The target was Nhp2 from the Enterocytozoonidae, a family of microsporidia.

Target sequence: MIKIAENIANETTSKRILKEVLKKGEGLISGIKPVVKNIISYGDIKEEKFYKNEKDEELSKPIVVFDGNTEPMDLITHIPILCQRNEIKYFFVNDKKWIANKTCVFLKNIEVEKYNKIIKDL

The site lay mostly on helices. Hydrophobic Val36, Ile40, Leu75, Ile81 and Leu82 were accompanied by basic Lys33, Lys37 and Arg85, acidic Asp44, Glu47 and Asp74, polar His78 and Asn86, and the loop residue Pro72. The binder, an 83-residue minibinder, met this surface with its first two helices.

Starting design: SEKRQQAIIDSIYDKMDIAKELMPKVKERGSEKLRDIANVLLESAQVLIAKLEAERNSMSDKLKKSLDKYKKKVDEYLKELNN

Here is the predicted structure of the unmutated complex.
């Protein structure tokens, strides 16, 4: 059985996540299929840079966030695996209100300072 | 409920659809990473298929038909992907 409660965002982290979600507005990447496609695209870009001996320092690091109350959870359990395989940090929030009532979101182009604050407690 | 079952069927399809999109890229690029991602998607679909099979007797004929079709396609995609 896959247990997916390990990366639960506390309230402080959830508020930081919500700020980034709100910055995206209509550009928010949300939903299971768009999130998976963006994970794959990010991984392709990283692989290309590695193959060309390019540093990935300029590549903005994304964060994926899930509704921890998804039922059945099996709908989304593949996504944490894909994140791990592509070195993408992820969180579960205890209420979908923190991610604009979406099942999951893909947050990219986060300022480094804000990104570091969000992932600090991982 | 039938709405819950339909949502699971839709998720099976979406996972299959993404995997199908990746399969020609796996061959074209020889990418073991893309092969792994496609396998993760198809195996995740198999978990959902098994979940619906466990409650098959409560499913409508329409949903049973979709489940059988997708189960067959997932098997075919796995054979193609890993050959």
């Amino acid at each position: 059985m896959i247990k997916i409660a390990e990366n639960i965002a506390n309230e402080t982290t959830s508020k930081r996540i919500l700020k980034e979600v709100l910055k995206k507005g209509e550009g928010l990447i949300s939903g299971i299929k768009p999130v998976v496609k963006n994970i794959i695209s990010y991984g392709d870009i990283k692989e290309e840079k590695f193959y060309k001996n390019e540093k990935d320092e300029e590549l903005s690091k994304p964060i994926v966030v899930f509704d921890g109350n998804t039922e059945p959870m099996d709908l989304i359990t593949h996504i944490p695996i894909l994140c791990q395989r592509n070195e993408i940090k992820y969180f579960f929030v205890n209420d979908k209100k923190w991610i604009a009532n979406k099942t999951c979101v893909f947050l990219k182009n986060i300022e480094v300072e804000k990104y570091n604050k969000i992932i600090k407690d991982l | 409920s039938e709405k819950r079952q339909q949502a699971i069927i839709d998720s099976i399809y979406d996972k299959m659809d993404i995997a199908k999109e990746l399969m020609p890229k796996v061959k074209e690029r020889g990418s073991e990473k893309l092969r792994d991602i496609a396998n993760v998607l198809l195996e995740s679909a198999q978990v959902l298929i098994a979940k619906l099979e466990a409650e098959r007797n409560s499913m409508s004929d329409k949903l049973k038909k979709s489940l059988d079709k997708y189960k067959k396609k997932v098997d075919e995609y796995l054979k193609e992907l890993n050959n």

Nothing was measured in the lab: every structure was computed, and each effect was judged from the modelled interface. Each variant made one swap in the working design, the best binder so far, and was compared with it.

## Variant 1: D14A

In the binder's first helix, Asp14 rested against target Lys33. Swapping it for alanine was predicted to weaken binding, and the swap was dropped. The complex could not be modelled with confidence, but removing a negative charge beside a lysine plausibly cost some attraction.

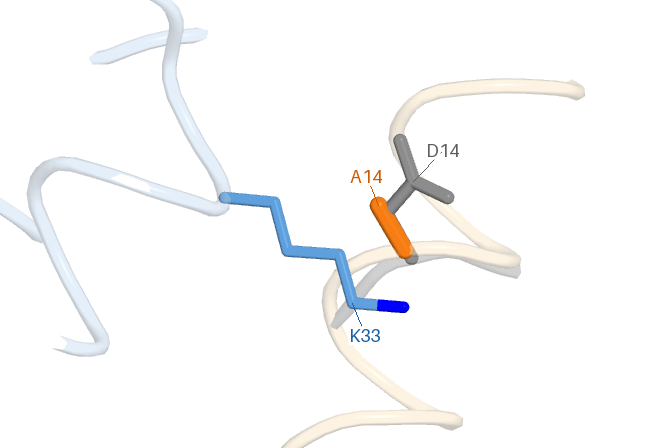
D14A beside target Lys33, with the old side chain in gray, the new one in orange and the target in blue. Only one of the repeated predictions is pictured each time, with dashes for its possible hydrogen bonds; only those that persist from model to model count as bonds in the text.

## Variant 2: K33L

The binder's own Lys33, in the second helix, hydrogen-bonded to target Asn86. With leucine there, predicted affinity was far lower, and lysine stayed. No reliable binding geometry emerged. Leucine's side chain cannot hydrogen-bond, so it probably suited this polar spot poorly.

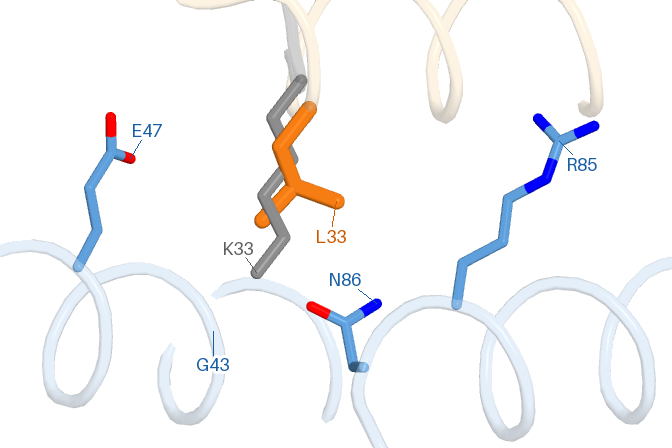
K33L with target Gly43, Glu47, Arg85 and Asn86.

## Variant 3: K51Y

Binder Lys51, in the second helix, lay against target Asp74 and formed a salt bridge with it. A tyrosine left predicted binding about the same and was not adopted. The ring leaned on target Pro72, while binder Val47 came up against Asp74, so new packing may have offset the lost charge pair.

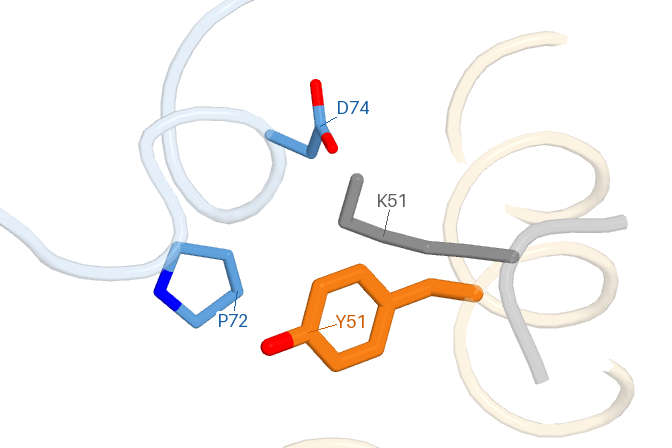
K51Y with target Pro72 and Asp74.

## Variant 4: R29L

From the first helix, binder Arg29 made a salt bridge to target Asp44. The predicted effect of leucine was negative, so arginine remained. Leu29 found no lasting partner. Binder Lys33 gained a hydrogen bond to the backbone of target Gly43, but this apparently did not make up for the missing salt bridge.

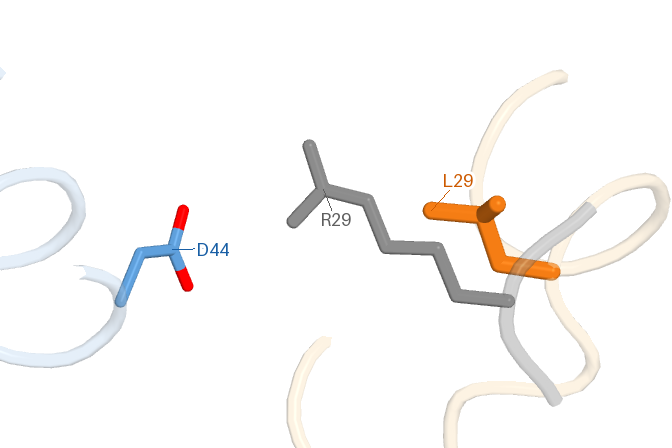
R29L next to target Asp44.

## Variant 5: K33H

This swap put histidine in place of binder Lys33, the hydrogen-bond partner of target Asn86. The variant was predicted to bind more tightly and became the working design. His33 kept the bond to Asn86, so the contacts alone did not explain the gain. A less flexible, mostly neutral side chain may have made that bond at lower cost near target Arg85.

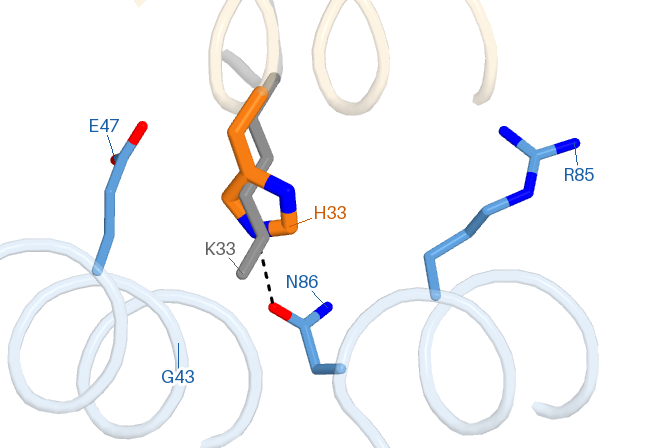
K33H among target Gly43, Glu47, Arg85 and Asn86.

## Variant 6: L41Y

Binder Leu41, in the second helix, only grazed target Val36, His78 and Leu82. Tyrosine was predicted to diminish binding sharply and was discarded. The placement of the binder became uncertain. Possibly the light contact had left too little room for a rigid, hydroxyl-bearing ring.

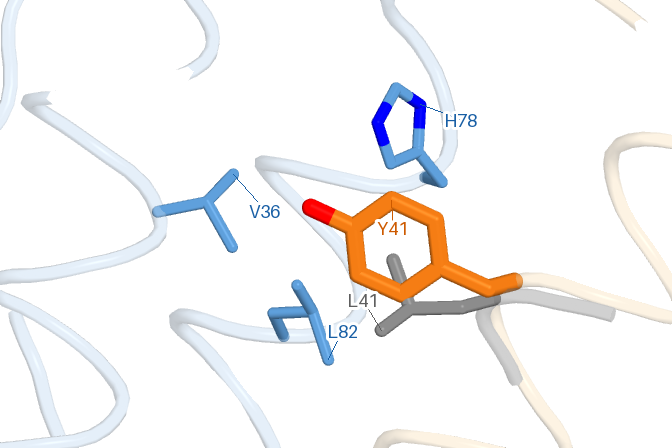
L41Y facing target Val36, His78 and Leu82.

## Variant 7: I37V

Binder Ile37, also in the second helix, sat against target Ile40 and Leu82. The valine variant was predicted to bind much more weakly and was set aside. Val37 touched the same residues, although binder Asp14 lost contact with target Lys33. The shorter side chain may have filled the space less well while adding nothing in return, but the contacts did not account for so large a drop.

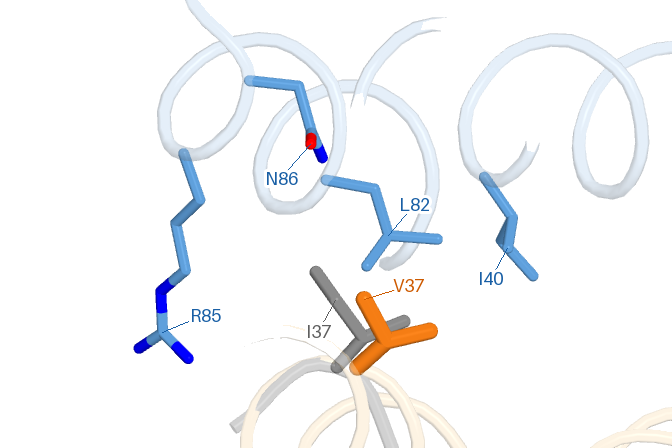
I37V with target Ile40, Leu82, Arg85 and Asn86.

## Variant 8: S11T

In the first helix, binder Ser11 brushed target Leu75. Predicted affinity was much lower with threonine, and serine was retained. There was no trustworthy model of the complex to show why. The extra methyl may have crowded the interface, and branching at the beta carbon is also less favorable in a helix.

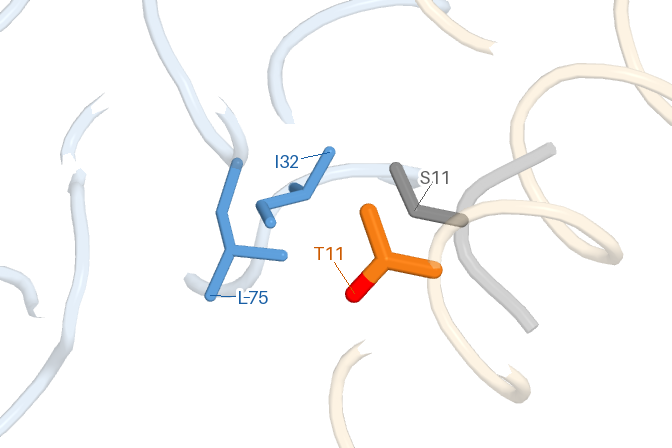
S11T near target Ile32 and Leu75.

## Variant 9: D14E

Binder Asp14, lying against target Lys33, was lengthened to glutamate. The predicted effect was strongly negative, so aspartate stayed. Glu14 touched target Ile32 and Lys33 and hydrogen-bonded to the Lys33 backbone, contacts that gave no obvious reason for the loss. Together with D14A, this suggested that the position needed both aspartate's charge and its short reach.

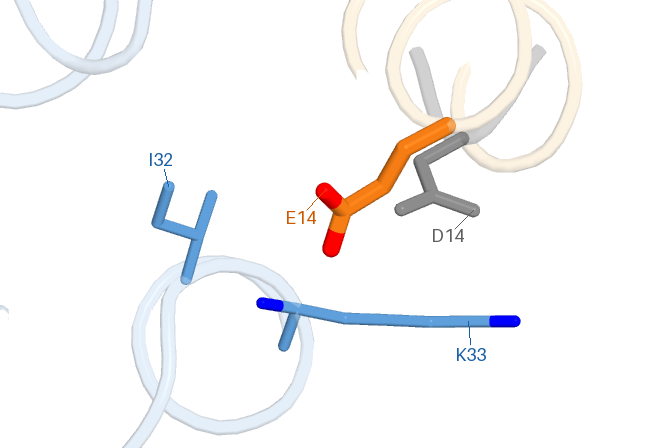
D14E with target Ile32 and Lys33.

## Variant 10: I37N

Here asparagine replaced binder Ile37 against target Ile40 and Leu82. The swap was predicted to strengthen binding and was carried forward alongside K33H. Asn37 preserved both contacts and added a hydrogen bond to target Asn86, while binder Ile8 slipped off target Pro72. The position bordered both hydrophobic and polar surface, and an amide could probably serve both in a way that valine could not.

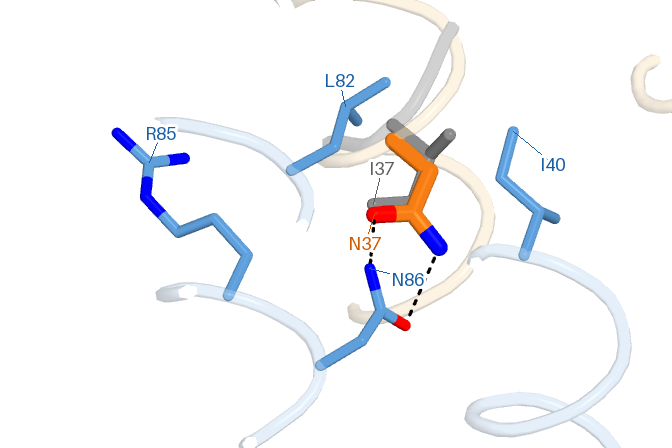
I37N with target Ile40, Leu82, Arg85 and Asn86.

## Variant 11: L34Y

Binder Leu34, in the second helix, leaned on target Asp44. With tyrosine, the binder was predicted to bind more weakly, and leucine was kept. Tyr34 touched and hydrogen-bonded to Asp44, but its neighbors rearranged. Binder Arg29 switched its salt bridge from Asp44 to target Glu48, binder Lys25 paired with Asp44, and binder His33 met target Gly43.

Meanwhile, binder Asn37 lost its packing on target Ile40, and binder Lys51 lost its packing on target Asp74. The larger ring seemed to have gained polar contacts at the expense of fit elsewhere.

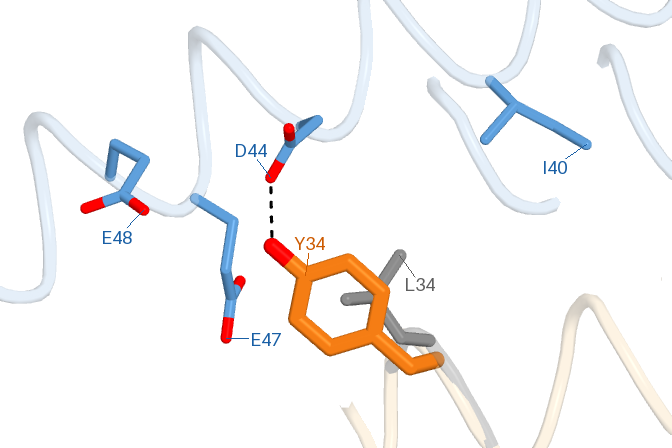
L34Y with target Ile40, Asp44, Glu47 and Glu48.

## Variant 12: E21D

Binder Glu21, in the first helix, formed a salt bridge with target Lys37. Shortening it to aspartate made no appreciable difference to predicted affinity, and the working design stood. Asp21 had no consistent contact with the target, which implied that the bridge contributed little.

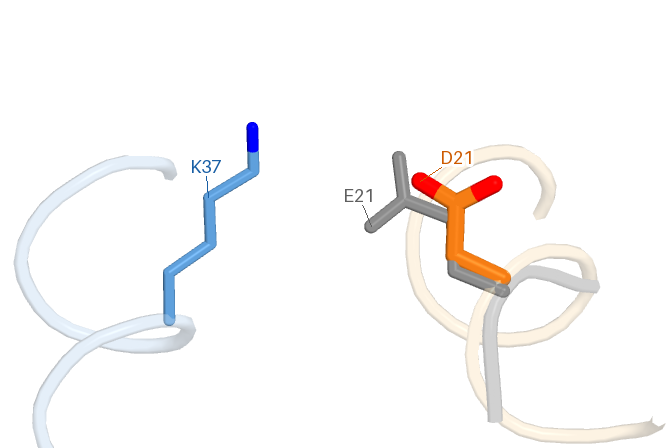
E21D near target Lys37.

## Variant 13: I8L

By this stage, binder Ile8 in the first helix had no stable contact with the target. Leucine was predicted to boost binding and joined the working design. Leu8 lightly touched target Pro72, Asp74 and Leu75, and binder Arg4 settled against Pro72. Leucine favors a helix more than isoleucine does, and its shape may have seated this end of the binder better.

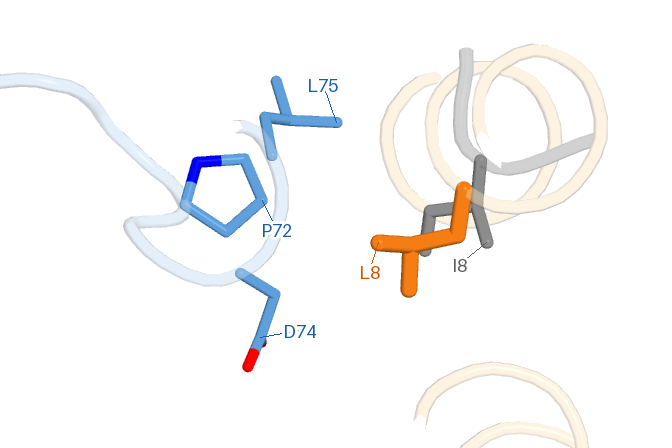
I8L with target Pro72, Asp74 and Leu75.

## Variant 14: I18Q

Binder Ile18, in the first helix, nestled against target Lys33, Val36 and Lys37. The glutamine variant was predicted to bind about as tightly and was not taken up. Gln18 still touched Lys33 and Val36 and hydrogen-bonded to the Lys33 backbone. That bond may have balanced the losses, which included binder Glu21's salt bridge to target Lys37 and binder Leu34's contact with target Asp44.

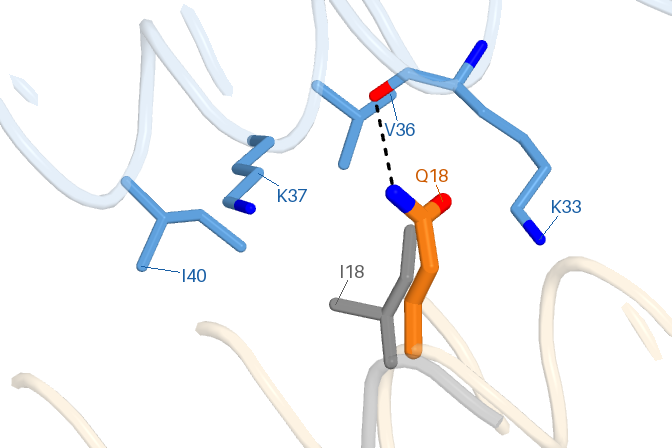
I18Q with target Lys33, Val36, Lys37 and Ile40.

## Variant 15: E21R

This swap reversed the charge of binder Glu21, the salt-bridge partner of target Lys37. The predicted effect was neutral, and glutamate remained. Like Asp21, Arg21 made no persistent contact with the target. It could probably turn toward solvent, a further sign that this charge pair was dispensable.

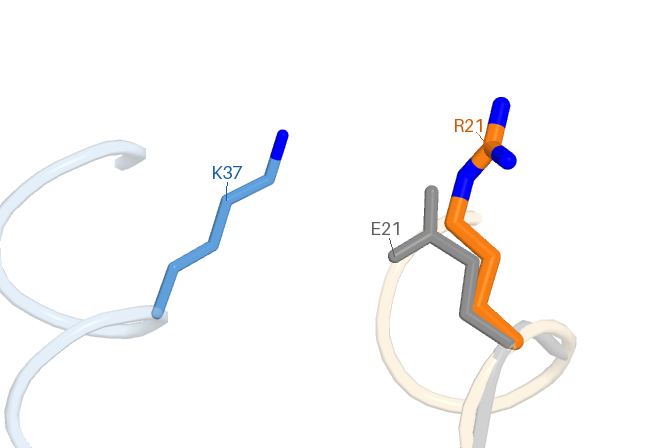
E21R near target Lys37.

## Variant 16: H33Q

Binder His33, hydrogen-bonded to target Asn86, was swapped for glutamine. Predicted affinity was essentially unchanged, so histidine was kept. Gln33 held on to Asn86 and hydrogen-bonded to the backbone of target Arg85. It also touched target Glu47 and bonded to it through its own backbone, while binder Glu21 lost its bridge to target Lys37. The extra contacts brought no net gain, suggesting that the shared bond to Asn86 mattered most.

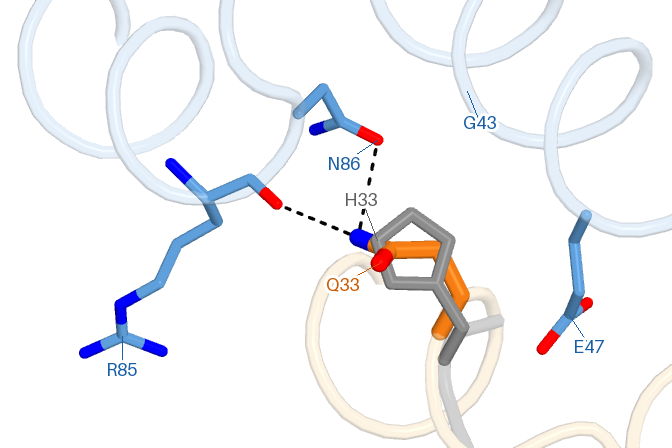
H33Q among target Gly43, Glu47, Arg85 and Asn86.

## Final design and what the target favored

The best design carried K33H, I37N and I8L. It had a confidently modelled interface and was predicted to bind far more tightly than the starting design.

Final sequence: SEKRQQALIDSIYDKMDIAKELMPKVKERGSEHLRDNANVLLESAQVLIAKLEAERNSMSDKLKKSLDKYKKKVDEYLKELNN

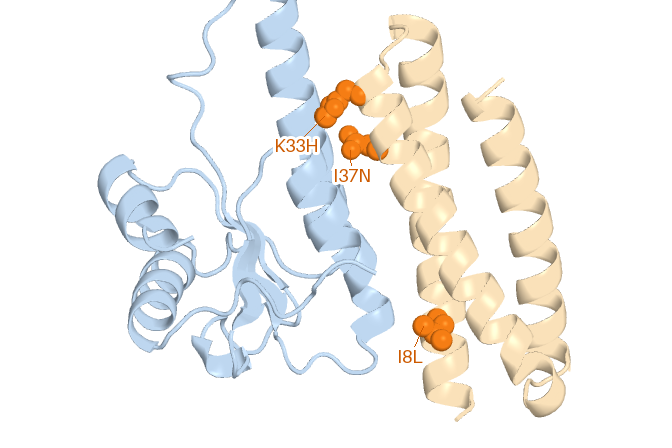
The final complex, with the target in pale blue, the binder in pale orange and the side chains that differ from the start as orange spheres.

The predictions favored hydrogen bonds to target Asn86 from binder positions 33 and 37. Histidine or glutamine served best at 33, and asparagine at 37, where it also covered target Ile40 and Leu82. Binder Leu22 and Val40 packed on the same hydrophobic patch, though neither was varied. At the other end, leucine was preferred at binder position 8, near target Pro72.

Among the binder's charged residues, the predictions favored keeping Asp14 beside target Lys33 and Arg29 beside target Asp44. The salt bridges from binder Glu21 and Lys51 appeared replaceable, and position 18 accepted either isoleucine or glutamine.

The modelled results argued against leucine at binder position 29 or 33, valine at 37, and alanine or glutamate at 14. They also disfavored added bulk, whether threonine for binder Ser11 or tyrosine for Leu34 or Leu41, even where the larger side chain offered a new hydrogen bond.